# Reshaping a nanobody against an actinomycete reductase domain

Our target is a reductase C-terminal domain-containing protein from Actinomycetes: MPNPVPGSPAAERIRLESVNNAIEHAKVAAYSLMGRSEEYAGIPWFWSNQGDIKLQIAGLSTGYDQTVVRHDTERGKFSVLYYRDGQIIAADCANSPLDFMAVKQALSKGKNIDADAAADVSTMLKTLIA

Our starting binder is a nanobody: QVQLQESGGGLVQAGGSLRLSCAASGYTFNINVMGWYRQAPGKEREFVAAIDYDGDTDYADSVKGRFTISRDNAKNTVYLQMNSLKPEDTAVYYCAAHDYRLPDYGYWGQGTQVTVSS

Modelled complex:
């Protein structure tokens, strides 16, 4: 199969699949190191560097019943927010340090980030901590 | 090792403007966010503004529309343009930098005093 033309839909899908693969790889590593993870302010967290992707994970997504995806395709930023019963419990943040810091803060303070409002990528998550 | 040096503080009348600068030096390769916090006497240090390496910004509600954070990548410097200053903006302003391998800010400057007279 020939390589996709840069900027085409096929090239964009390959780029998105590369980001998703990096996230899945980092999650497997984070969960396998469960007893050795660093707990800062009582919240588990993990970081990984997968090529040009800087991944930061806050909390444990185990038991989630809803996700919110925040994807800025122009800048290669990607976050998945995990919820249980409307309460944020974790986030996987790729090249999205402001999202990571906001979710870590919300988790550390026992606060929430409204899922419907968080779906708007143009909204900064820190403003939603309540 | 990252070192942060603030400058640009001073005394200004209410309604005036100041521009703070924070120059980062040392090993800045892993710094993914830089920002400003402030602390008034007898109060806890509070968030003011942050900018990440892609230019995304975040602001405290109390300064939105009046303060603008920006960066100059060639100089490893971030700026805080403070307009329409109020006496309640009086504080020591600290620059902070976040290494993506840490859960929170790991580096802090010495602070620069901003005093807004009525």
């Amino acid at each position: 199969m020939p390589n996709p033309v840069p900027g085409s839909p096929a090239a964009e899908r390959i780029r998105l699949e590369s980001v998703n693969n990096a996230i899945e790889h980092a999650k497997v590593a984070a969960y396998s190191l469960m007893g050795r993870s660093e707990e800062y302010a009582g919240i588990p967290w993990f970081w990984s560097n997968q090529g040009d992707i800087k991944l930061q994970i806050a909390g444990l997504s185990t038991g989630y019943d809803q996700t919110v995806v925040r994807h800025d395709t122009e800048r290669g930023k990607f976050s998945v927010l995990y919820y249980r019963d409307g309460q944020i419990i974790a986030a996987d943040c790729a090249n999205s340090p402001l999202d990571f810091m906001a979710v870590k803060q919300a988790l550390s303070k026992g606060k929430n980030i409204d899922a419907d409002a968080a779906a708007d990528v143009s909204t900064m998550l820190k403003t939603l901590i309540a | 090792q990252v070192q942060l040096q603030e400058s640009g503080g001073g005394l200004v009348q209410a309604g005036g403007s100041l521009r703070l600068s924070c120059a980062a030096s040392g090993y800045t390769f892993n710094i993914n966010v830089m920002g400003w916090y402030r602390q008034a006497p007898g109060k806890e240090r509070e968030f003011v503004a942050a900018i990440d390496y892609d230019g995304d910004t975040d602001y405290a509600d109390s300064v939105k529309g009046r303060f603008t954070i920006s960066r100059d990548n060639a100089k490893n410097t971030v700026y805080l343009q403070m307009n329409s200053l109020k006496p309640e903006d009086t504080a020591v302003y600290y620059c902070a930098a976040h290494d993506y391998r840490l859960p929170d800010y790991g580096y802090w400057g010495q602070g620069t005093q901003v005093t807004v007279s009525s």

The site spans target strands carrying W45, W47, N49, K54 and Q56, a helical patch with P97, L98, M101 and K104, and a basic region where R75, K77 and K126 accompany M124. Numbering runs sequentially along each chain, without an antibody scheme.

Every structure and effect we discuss is computed by a prediction model rather than measured. Each step alters the best design so far, which we call the template.

## Step 1: N32->D

We begin in the binder's CDR1, where N32 rests on target P97. N32->D may render the binder more potent than the template, the prediction says, so we keep it.

D32 still meets P97. Elsewhere, binder D54 gains a backbone hydrogen bond with target R75, while binder H98 loses its bond to target Q56. Negative charge may suit this basic site, though the contacts offer no clear explanation.

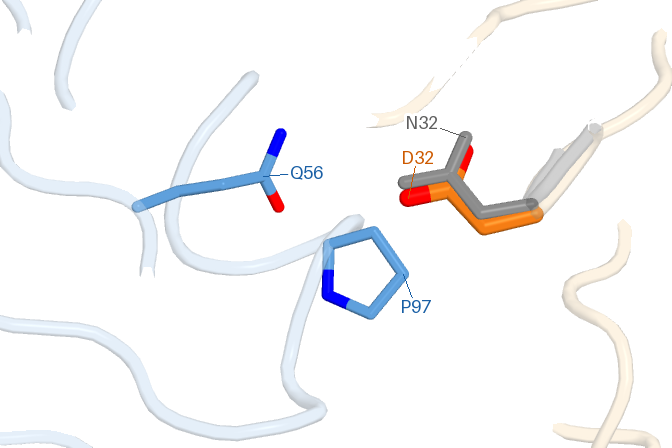
N32->D, with the old side chain in gray, the new one in orange, and target Q56 and P97 in blue. Throughout, dashed lines are the polar contacts of just the one model drawn; the text counts only contacts that most of the models share.

## Step 2: P103->N

The binder is altered by P103->N, at a CDR3 proline lying against target W45 and K104. Its predicted grip is thereby loosened, and proline stays.

Asparagine hydrogen bonds to W45 and makes a backbone bond with K104. Presumably these do not repay the loss of the ring that restrains the loop.

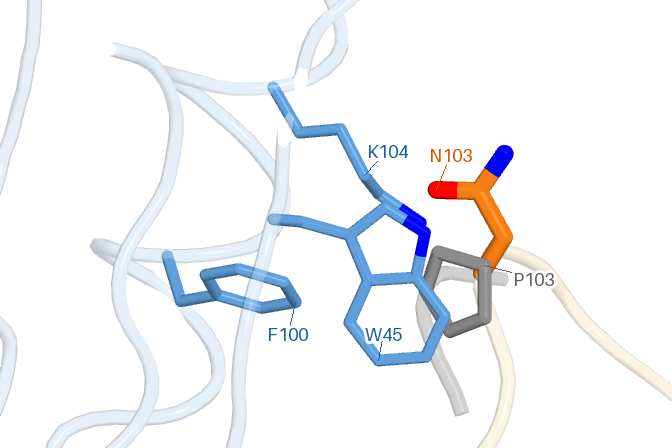
P103->N beside target W45, F100 and K104.

## Step 3: D56->E/Y100->R/D104->Y

Binder D56, in CDR2, forms salt bridges with target R75 and K77. In CDR3, Y100 lies against target W47, N49 and K54, with a hydrogen bond to N49 and a backbone bond to Q56, while binder D104 pairs with target K104. With all three changed, predicted affinity falls sharply, and the template stands.

E56 keeps a salt bridge only to K77, R100 loses the bond to Q56, and Y104 finds no stable partner. Any of these losses could contribute.

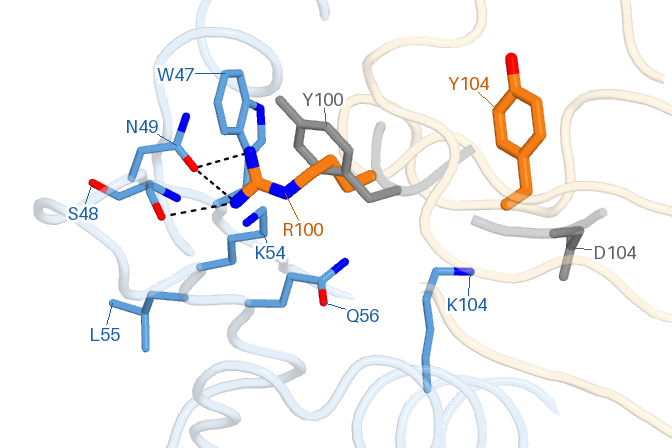
Y100->R/D104->Y with target W47, N49, K54, Q56 and K104.

## Step 4: D56->S

Now binder D56, the partner of target R75 and K77, changes alone. Under D56->S, the interface is expected to become much weaker, so we leave the change behind.

The model cannot place this binder reliably, which leaves no contacts to read. Serine may simply be too short to engage this patch.

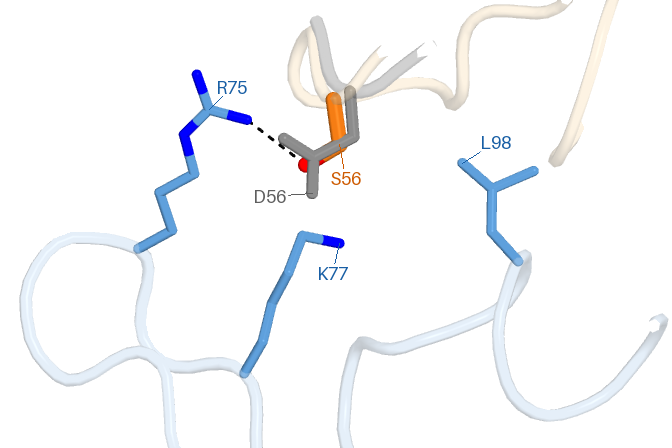
D56->S near target R75, K77 and L98.

## Step 5: D104->S

Here serine replaces the binder aspartate that pairs with target K104. Modelled in complex, the D104->S variant is seemingly a weaker binder, and we keep aspartate.

Serine only grazes target Y40 and K104, so the missing salt bridge is the likely cost.

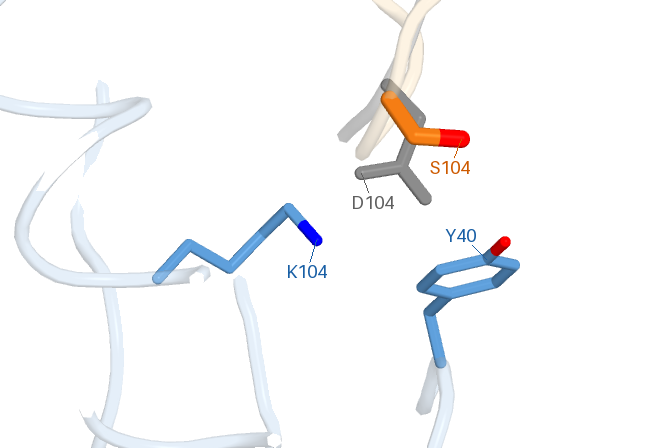
D104->S beside target Y40 and K104.

## Step 6: D54->E/Y59->R/R101->Y

In CDR2, D54 has a salt bridge to target K77 and a backbone bond with R75, whereas binder Y59 has no lasting contact. In CDR3, R101 leans on target W47. Together these changes may render the binder far less potent, by prediction, and none is kept.

E54 holds K77 but loses R75, R59 brushes target M124 and T127, and Y101 stays on W47 while bonding to target N49. Binder Y100 even gains bonds to the target backbone. Extra contacts evidently guarantee little, and we cannot single out a culprit.

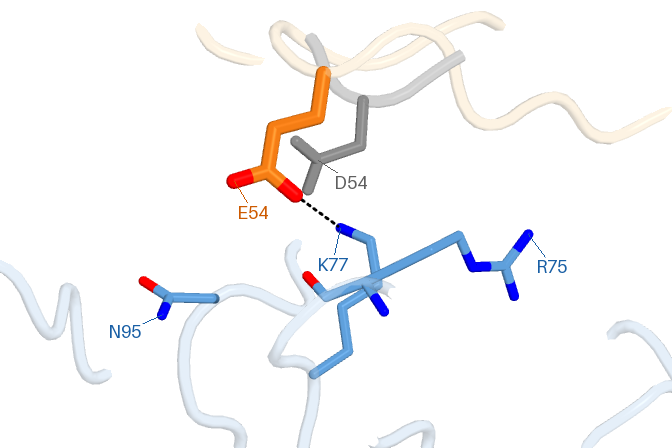
D54->E with target R75, K77 and N95.

## Step 7: T57->L/Y100->I/P103->L

The binder is altered at T57, a CDR2 residue skimming target L98 and M124, at Y100, which sits among target W47, N49 and K54, and at P103, on target W45 and K104. Its modelled grip loosens, so the template is unchanged.

L57 remains peripheral, and L103 keeps proline's partners, adding a backbone bond with K104. I100 touches target K54 and Q56 but gives up W47 and N49. Losing either the tyrosine or the proline could account for the result.

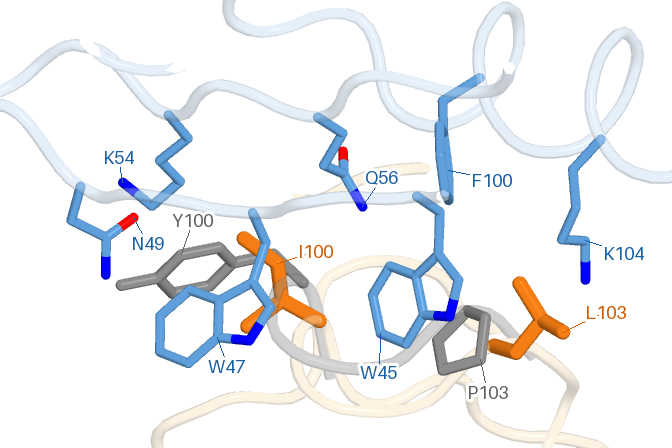
Y100->I/P103->L among target W45, W47, N49, K54 and K104.

## Step 8: P103->I

It is through P103->I alone that we next modify the binder's contact with target W45 and K104. Predicted affinity falls, and proline remains.

Isoleucine keeps those partners, reaches target Y40 and makes a backbone bond with K104, while binder D104 also bonds to Y40. Since polar and hydrophobic replacements both fare worse, proline's backbone geometry is probably what counts.

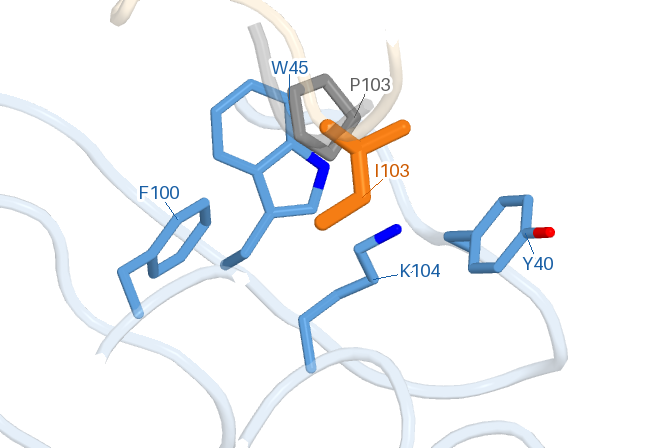
P103->I with target Y40, W45, F100 and K104.

## Step 9: D58->V

Binder D58, in CDR2, lies against target M124 and K126. Under D58->V, the computed interface becomes stronger, and valine joins D32 in the template.

Valine has the same neighbours. Aspartate shows no salt bridge to that lysine, so this spot plausibly prefers a nonpolar group against methionine and the lysine's hydrocarbon stem.

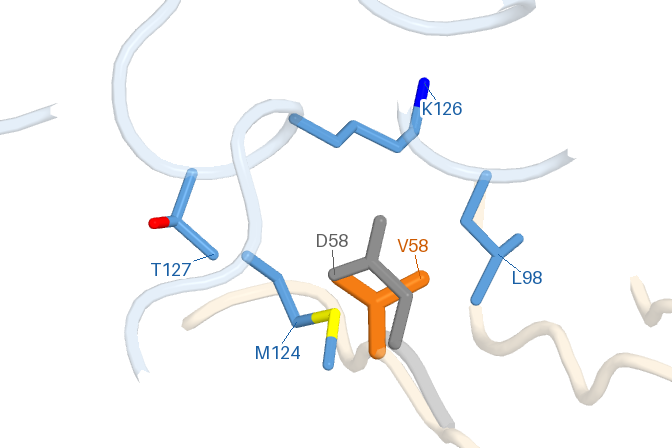
D58->V beside target L98, M124, K126 and T127.

## Step 10: Y100->F

This change removes just the hydroxyl from binder Y100, which contacts target W47 and K54 and bonds to N49 and Q56. The modelled Y100->F variant seems a much weaker binder, and tyrosine stays.

F100 lies on target W45 and W47 without those hydrogen bonds, and the pose shifts. Binder P103 leaves W45, and binder D32 pairs with target K54, but binder R101 brings its like charge close to that lysine. The hydroxyl probably helps hold CDR3 in register.

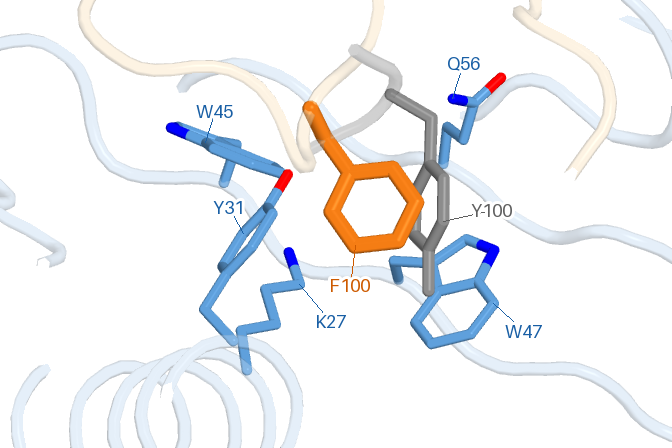
Y100->F, with the old binder laid onto the new pose, near target W45, W47 and Q56.

## Step 11: D56->S/V58->T/Y105->H

Binder D56 bridges to target R75 and K77 and touches M124. V58 meets target M124 and K126, and Y105 in CDR3 covers target M101. These changes are predicted to render the binder far less potent, and we discard them.

S56 scarcely reaches the basic pair, T58 trades K126 for target L98, and H105 stays on M101. Step 4 makes serine a suspect, though its companions may contribute.

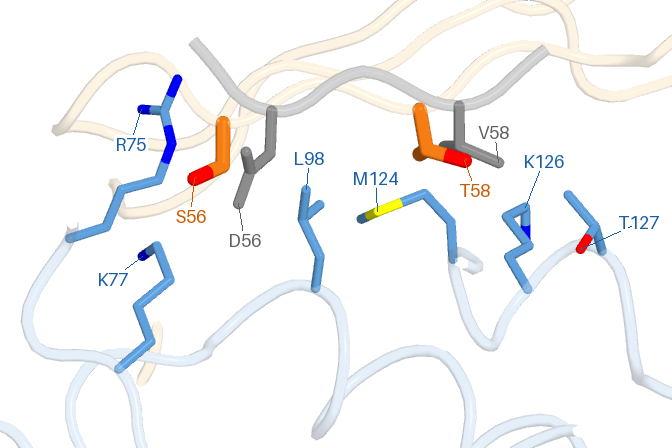
D56->S/V58->T with target R75, K77, L98, M124 and K126.

## Step 12: Y100->W/R101->P/G106->P

The binder is altered along CDR3, where Y100 bonds to target N49 and Q56, R101 rests on target W47, and G106 has no regular partner. Its predicted grip is greatly loosened, and the template stands.

W100 spreads over the target strands without tyrosine's hydrogen bonds. P101 meets target W45 and W47 and makes a backbone bond with Q56, P106 remains unengaged, and binder Y105 loses target M101. The bulkier ring or the added prolines could be distorting the loop.

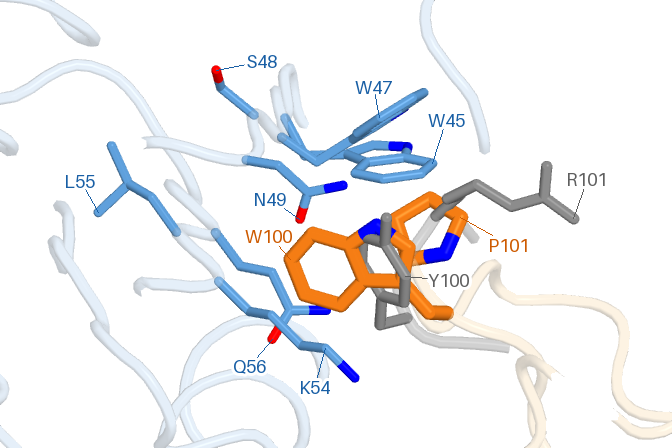
Y100->W/R101->P among target W45, W47, N49, K54 and Q56.

## Step 13: D32->E/D56->Q/T57->M

Binder D32 touches target P97, D56 pairs with target R75 and K77 and meets M124, and T57 skims target L98 and M124. Through these changes, predicted affinity rises, and all three enter the template.

The longer E32 keeps P97 and reaches a salt bridge with target K54. Binder Q56 gives up aspartate's salt bridges but lies along target K77, L98 and M124, while M57 stays marginal. Binder H98 also regains its bond to the target's own Q56. The new ion pair and packing may both help, although neither is isolated. In this setting, position 56 can do without a charge.

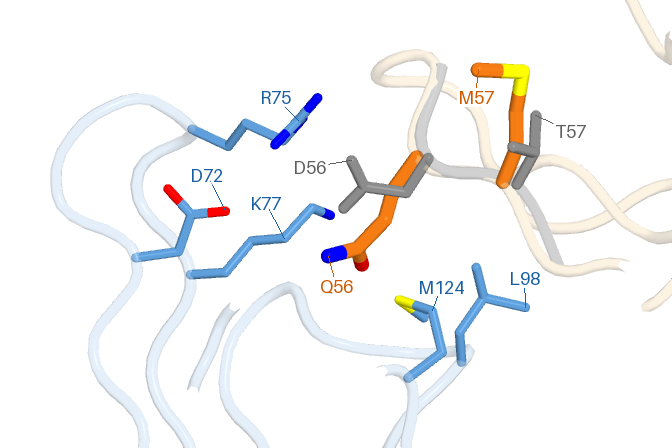
D56->Q/T57->M near target R75, K77, L98 and M124.

## Step 14: Q56->Y/L102->I/Y105->H

Binder Q56 rests on target K77, L98 and M124. In CDR3, L102 grazes target W45, Q56 and F100, and binder Y105 covers target M101. Under these changes, the interface is expected to become much weaker, so none is carried forward.

No trustworthy arrangement of the complex emerges. Crowding at position 56 or a smaller ring at 105 might be responsible, but that is conjecture.

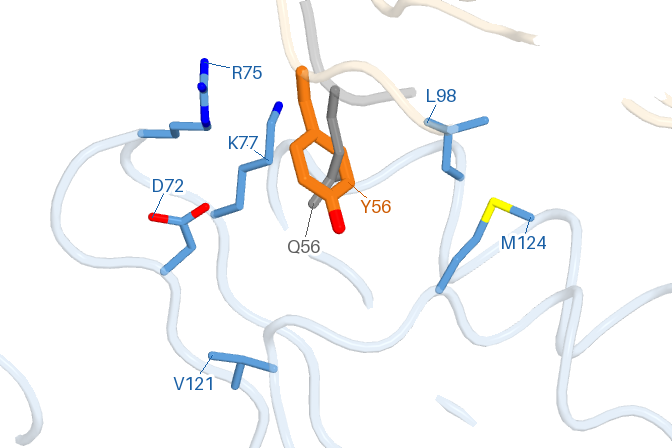
Q56->Y in the binder, with target R75, K77, L98 and M124.

## Step 15: V58->D/H98->N/L102->G

Binder V58 contacts target M124. In CDR3, H98 touches target M101 and bonds to target Q56, while L102 makes only glancing contact. Modelled in complex, this variant is seemingly a weaker binder, and we retain the template.

D58 still meets M124, N98 keeps M101 without the hydrogen bond, and G102 remains peripheral. Binder E32 slips off target P97, and binder D52 off target L98. Reversing step 9 probably costs something, as may the lost bond and glycine's flexibility.

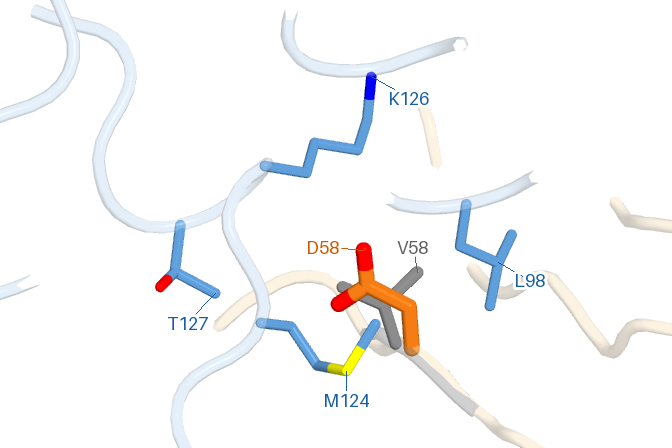
V58->D beside target L98, M124, K126 and T127.

## What this target wants

The best design comes from step 13 and carries N32->E/D56->Q/T57->M/D58->V relative to the start. It is predicted to bind far better, with a confidently modelled interface.

Here is its sequence: QVQLQESGGGLVQAGGSLRLSCAASGYTFNIEVMGWYRQAPGKEREFVAAIDYDGQMVYADSVKGRFTISRDNAKNTVYLQMNSLKPEDTAVYYCAAHDYRLPDYGYWGQGTQVTVSS

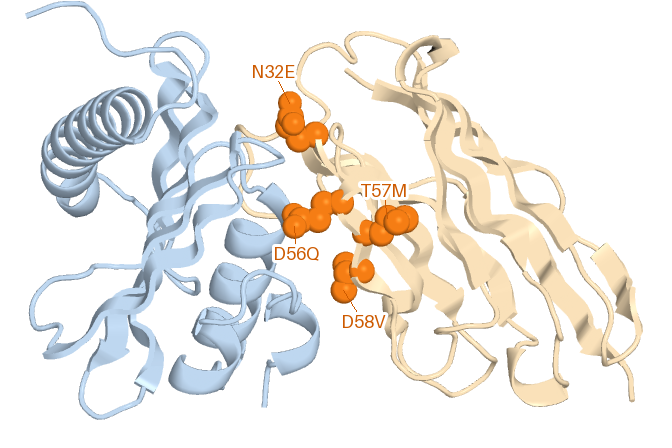
The final complex, with the target pale blue, the binder pale orange, and side chains that differ from the start as orange spheres.

In the binder's CDR3, the predictions favor tyrosine at 100, offering a ring to target W47 and a hydrogen bond to N49, and proline at 103 against target W45. Aspartate is preferred to serine at 104, although its salt bridge is absent from the final model. Binder V33, H98 and Y105 cover target M101, and R101 meets target W47, but none is tested alone.

In CDR1 and CDR2, the favored design offers acids to lysines: E32 to target K54, and D52 and D54 to target K77. Around target M124, it uses nonpolar valine at 58 and, in the company of E32 and M57, glutamine at 56, long enough to lie along the surface.

The predictions argue against serine at 56, aspartate at 58, removing the hydroxyl at 100, and replacing the proline at 103, even when the replacement appears to add contacts.